An isoleucine on a strand of UPF0102 protein EOI86_13195, from Alphaproteobacteria, offered a binder both a hydrophobic side chain to rest against and a backbone to pair with. The binder examined here was a 124-residue nanobody. All structures and binding effects described below were computed, and none was measured.

Target sequence: MSDTRKQAERRGRWAETFAFLYLVAKGYRPVARRLKTPVGELDLVMRRGEILAVVEVKARPSLDLAAEAISPRQWQRLMRAVEWLTAGRPALARLAIRFDAVLVSGVSIRHVKDAWRP

Starting nanobody: QVQLQESGGGLVQAGGSLRLSCTVSGRTSSFSTMGWFRQAAGKGREFVAAMSLFLGRTYHTDSVKGRFTISKDSAKNTMYLQMNSLKPEDTAVYYCAHNERTFGGIAEKFFDNWGQGTQVTVSS

Computed backbone of the complex, before any changes:
Amino acid sequence: MSDTRKQAERRGRWAETFAFLYLVAKGYRPVARRLKTPVGELDLVMRRGEILAVVEVKARPSLDLAAEAISPRQWQRLMRAVEWLTAGRPALARLAIRFDAVLVSGVSIRHVKDAWRP
Amino acid sequence: QVQLQESGGGLVQAGGSLRLSCTVSGRTSSFSTMGWFRQAAGKGREFVAAMSLFLGRTYHTDSVKGRFTISKDSAKNTMYLQMNSLKPEDTAVYYCAHNERTFGGIAEKFFDNWGQGTQVTVSS
């Protein structure tokens, strides 16, 4: 693995931790982090009240570039992963699901609620 | 824009069965949740059952589990509530409701479109 790739992975881990702490400070409670599912990995699954927020962290050199990383292709994977996650957990299955992005650029952070809504 | 019409209510003896229908007209999202709520005289409206259209997942309140079944006929754009083993406690006005704002979620506040209701009366 190249040094450039290793640096990008470290940046991603840093951004995910930053996003996690940011959301906790906003009153979200953790449900899962880096959750492996049969259809891929979910970055963060957080809860606040009756909302289950499935959060993808996008880290780029600018917030505009991070926003451009929100891909419509992720939508179907996210839905299938949530279906799997909630199938055996009735307390989570009752919650309203929201698909959010957290955009990170250095120390800049922006929480985008409902980033994936068709 | 979305309009809901309930039918199938009526008078039935305890132990009997009824099937409620909710016909949906207008545009619906594949991410909608459809639900049934009921309101007994002098009480607040309470959740009965719901279905997430995208996930195909159903939810039932504990007091109706095993007796009521929610289902959908996509060809007729109609949701059903099959009510078996009816009890006098099930007497209420039953409302069909629709939620396009969230994916899943069964709290009343998430539902923004409602039918006019149909009376179900269960005699002992």

Residues are numbered sequentially along each chain, not by an antibody scheme. In the starting model, the binder's CDR3 ran along that isoleucine, I97, and the residues preceding it, while CDR2 faced the helical residues M79, E83 and T86. Each variant was made from the template, meaning the best design up to that point, and compared with it.

## Y59→R

The first mutation, Y59→R, replaced a CDR2 tyrosine that lay against the target's A93. Relative to the template, predicted affinity was lowered. The variant could not be placed on the target with confidence and was set aside. A flexible, charged arginine was probably a poor substitute for a flat ring over alanine, particularly beside the target's positive R94.

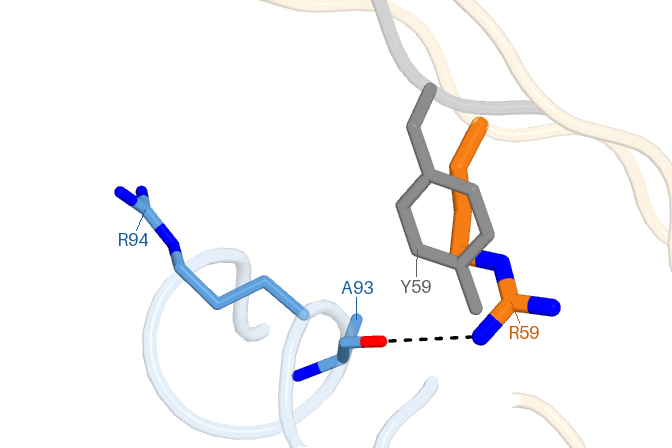
Y59→R near the target's A93 and R94, with the old side chain in gray, the new one in orange and target residues in blue. These views use one predicted model apiece and draw its polar contacts as dashes; the text goes by what most predictions agree on, which may be fewer bonds.

## K109→N

K109 in CDR3 lay along the target's E50 and formed a salt bridge with it. After K109→N, the binder was predicted to hold the target more loosely than the template did. No reliable pose emerged. Asparagine lacks both the charge and the reach of lysine, and either loss may have mattered opposite a glutamate.

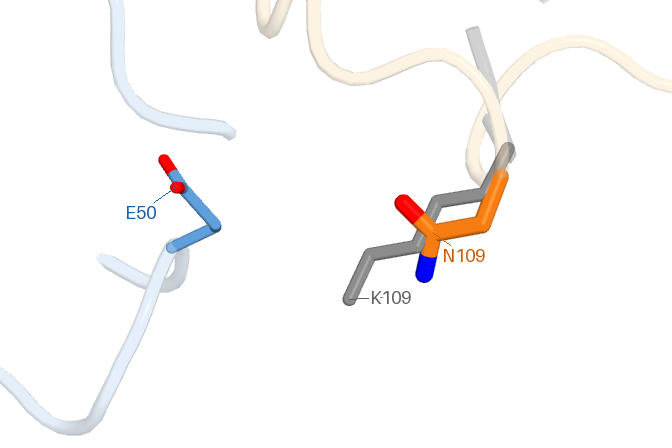
K109→N beside the target's E50.

## R57→N

R57 in CDR2 hydrogen-bonded to the target's T86 and to the backbone of E83. Computed binding after R57→N was on par with that of the template, which was retained. Asparagine kept the bond to E83 but not that to T86. Elsewhere, the binder's F54 gained contact with R80 and its F103 with P118, while F110 left E50. A positive charge therefore seemed dispensable at this position.

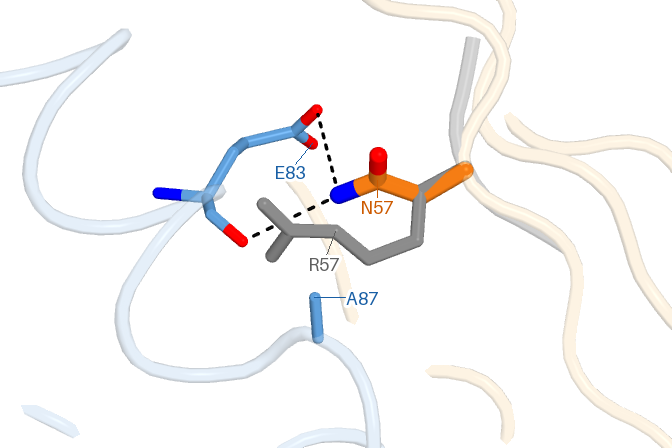
R57→N with the target's E83 and A87, the old binder superimposed on the new pose.

## G104→Y

G104→Y put a large ring on a CDR3 glycine that only grazed the target's L95 and A96. Predicted affinity fell below the template's, and the modelling settled on no dependable complex. The loop may have lacked room for the ring, or needed a backbone conformation that glycine adopts most readily.

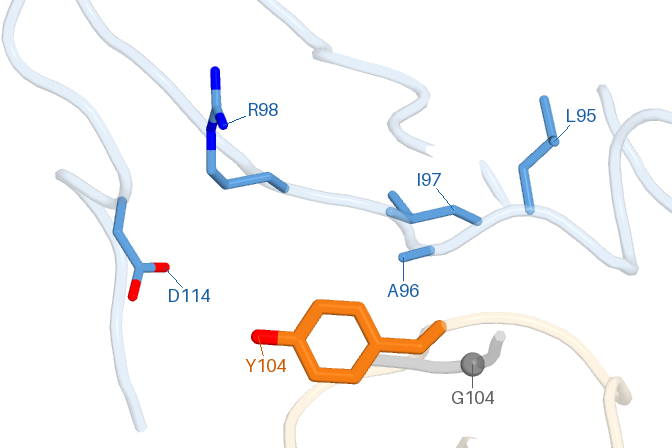
G104→Y with the target's L95, A96, I97, R98 and D114.

## F54→Y

F54 in CDR2 rested on the target's M79. After F54→Y, the binder was expected to grip the target more tightly, and this variant became the template. Tyrosine preserved the packing on M79. Its hydroxyl may have suited the polar surroundings of R80 and E83, although no new hydrogen bond appeared to support this reading.

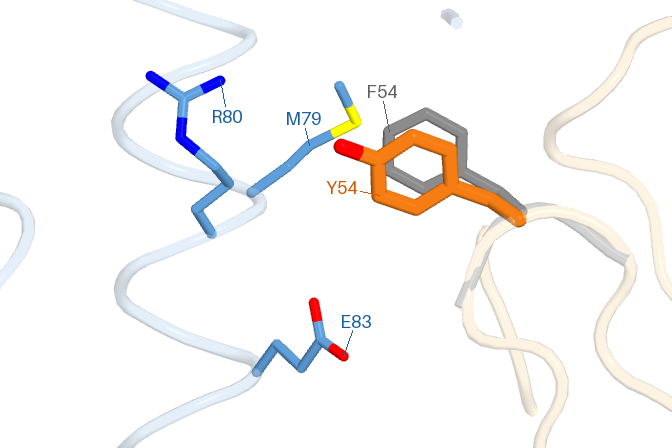
F54→Y with the target's M79, R80 and E83.

## F31→Y

In the new template, F31 of CDR1 touched the target's M79, W116 and P118. Modelled binding after F31→Y was about equal to the template's, and the mutation was not carried forward. Tyrosine stayed on M79 and P118 but lost W116, while the binder's A107 came into contact with E50. Either ring appeared adequate here.

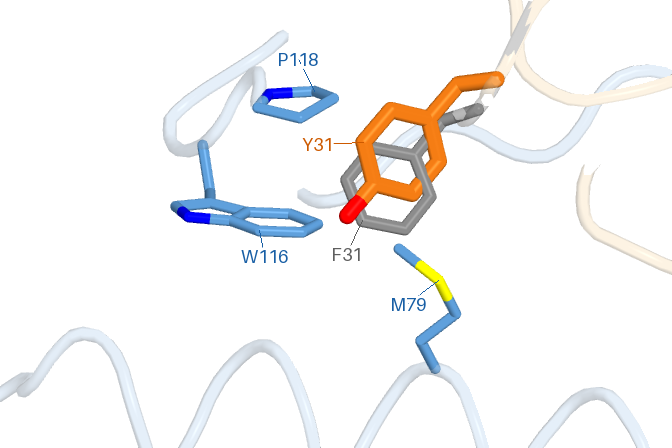
F31→Y with the target's M79, W116 and P118.

## F103→I

F103 in CDR3 sat against the target's M79, I97 and F99, its backbone hydrogen-bonded to that of I97. With F103→I, predicted affinity was raised, and the mutation joined Y54 in the template. Isoleucine kept the backbone bond and the packing on I97 and F99, exchanging M79 for P118; the binder's A107 also met E50. A compact, β-branched side chain plausibly fitted this hydrophobic patch better and favored the extended backbone needed for strand pairing.

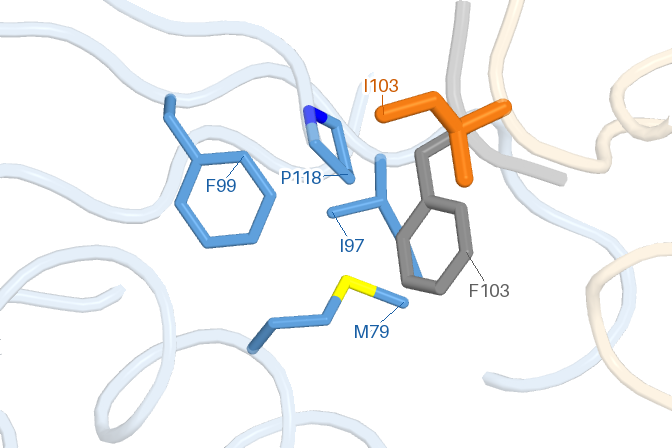
F103→I with the target's M79, I97, F99 and P118.

## A107→N

A107 in CDR3 now lay against the target's E50. After A107→N, the binder was predicted to hold on far more loosely than the template did. Asparagine still touched E50, but the neighboring I106 lost its backbone hydrogen bond to the target's R94. The larger, polar side chain may have shifted the loop out of alignment, and alanine was kept.

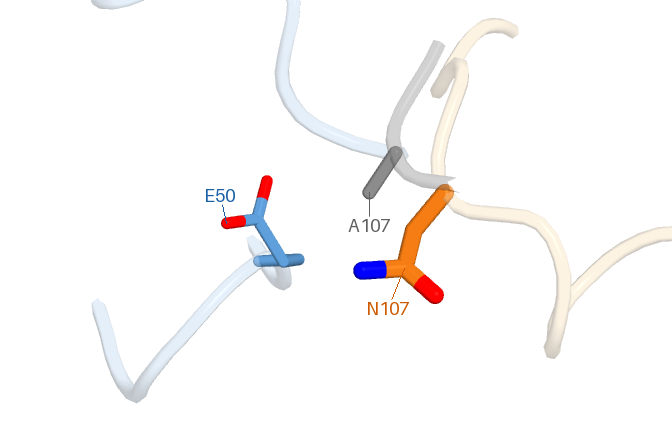
A107→N beside the target's E50.

## R57→H

R57→H revisited the arginine that bonded to the target's T86 and the E83 backbone. Computed binding was worse than the template's. Histidine made neither bond and merely brushed T86 and A93. The binder's R101 also lost its backbone bond to R117, and A107 and K109 withdrew from E50. Since asparagine had kept the E83 bond without a predicted penalty, the ring's inability to make that bond was a likely cause.

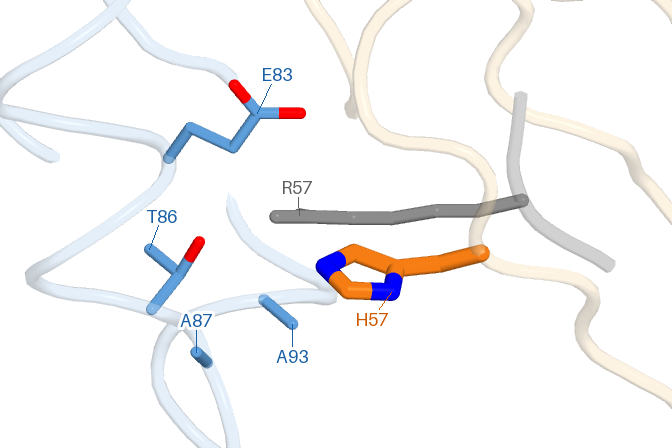
R57→H with the target's E83, T86, A87 and A93.

## L55→V

L55 in CDR2 leaned on the target's E83. L55→V lowered predicted affinity greatly relative to the template. Valine still touched E83, so the contacts did not explain the size of the effect. The shorter side chain may have left a gap toward the nearby M79 and I97.

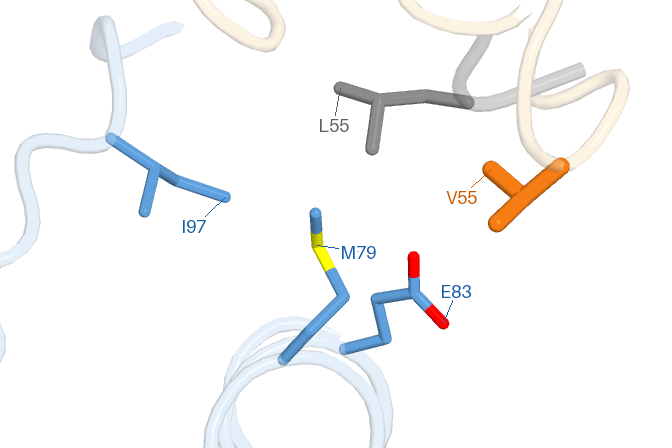
L55→V with the target's M79, E83 and I97.

## F110→A

F110 in CDR3 covered the target's E50, I51 and A96. After F110→A, the binder's expected hold was far weaker than the template's, and its position on the target became uncertain. Removing the ring presumably uncovered a hydrophobic surface that a methyl group could not span, and may also have deprived the loop of support.

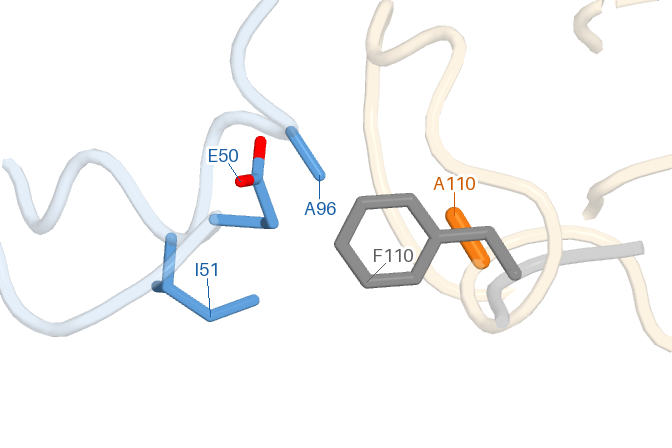
F110→A with the target's E50, I51 and A96.

## T33→N

T33 in CDR1 had no persistent contact with the target. Predicted binding after T33→N was better than the template's, so the mutation was adopted alongside Y54 and I103. Asparagine likewise made no lasting contact, and the backbone bond between the binder's G105 and the target's L95 disappeared. The contacts did not account for the gain, which may have arisen indirectly through the arrangement of the loops.

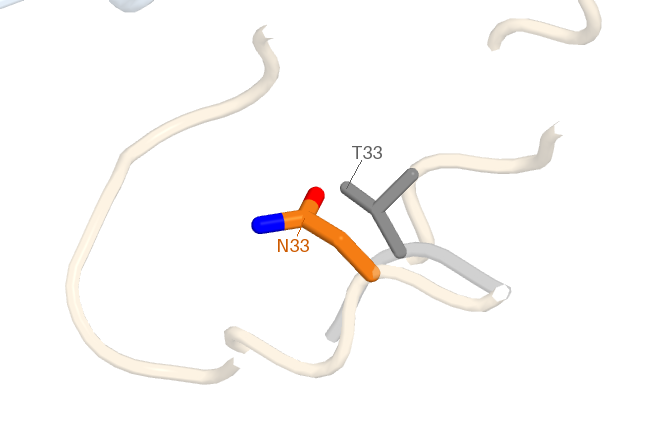
T33→N, with no target residue close enough to be drawn.

## G105→L

G105 in CDR3 lay in light contact with the target's R94, L95 and A96. G105→L sharply reduced predicted affinity relative to the template, and no trustworthy pose was obtained. As at position 104, a bulky side chain probably crowded the loop or restricted its backbone where it passed close to the target.

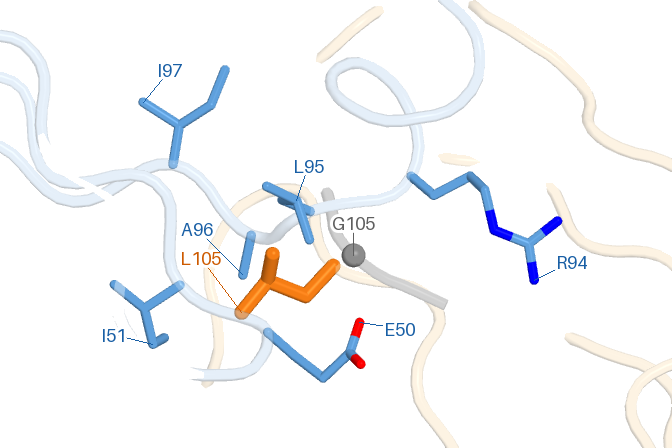
G105→L with the target's E50, I51 and R94 through I97, the variant superimposed on the earlier design's pose.

## I103→T

I103 paired with the backbone of the target's I97 and nestled against I97, F99 and P118. After I103→T, the binder was predicted to hold the target far more loosely than the template did. Its docking could not be resolved with confidence. Threonine is also β-branched but is smaller and polar, which suggested that branching without sufficient hydrophobic bulk was not enough.

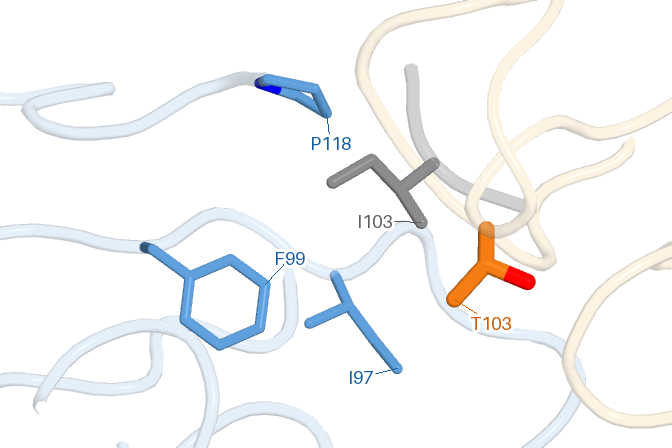
I103→T with the target's I97, F99 and P118.

## I103→M

I103→M placed an unbranched hydrophobic chain on the same patch of I97, F99 and P118. Modelled binding was far worse than the template's. Methionine retained all of isoleucine's contacts, including the backbone bond, and reached the target's M79 as phenylalanine had, so lost contacts could not explain the result. Its flexibility may have been costly; of the residues tried here, only isoleucine was at once compact, branched and wholly nonpolar.

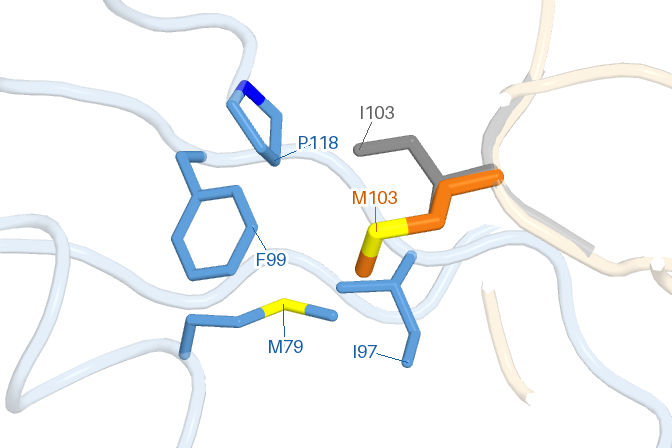
I103→M with the target's M79, I97, F99 and P118.

## The resulting design and the target's preferences

The best design carried T33→N + F54→Y + F103→I. It was predicted to bind far better than the starting nanobody, and its interface was modelled with confidence.

Final nanobody: QVQLQESGGGLVQAGGSLRLSCTVSGRTSSFSNMGWFRQAAGKGREFVAAMSLYLGRTYHTDSVKGRFTISKDSAKNTMYLQMNSLKPEDTAVYYCAHNERTIGGIAEKFFDNWGQGTQVTVSS

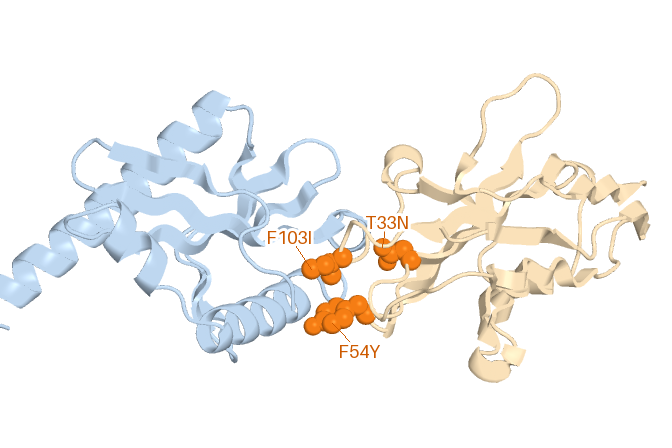
The final complex, with the target in pale blue, the binder in pale orange and the side chains that differ from the start as orange spheres.

The predictions favored a CDR3 that paired its backbone with the target, through I103 to I97 and I106 to R94. They preferred isoleucine at binder position 103, over I97, F99 and P118, and a large hydrophobic ring at 110, over E50, I51 and A96. Near E50 they favored a small alanine at 107 and lysine at 109, although the final model showed that lysine packing without a salt bridge.

In CDR2, the predictions favored tyrosine at 54 on M79, leucine at 55 on E83 and I97, a donor at 57 able to reach the E83 backbone, and tyrosine at 59 on A93. In CDR1, either phenylalanine or tyrosine served at 31 near P118, and asparagine was preferred at 33 for reasons that remained unclear. The changes they counted against were bulk at glycines 104 and 105, smaller side chains at 55 and 110, asparagine at 107 or 109, histidine at 57, arginine at 59, and a polar or flexible side chain at 103.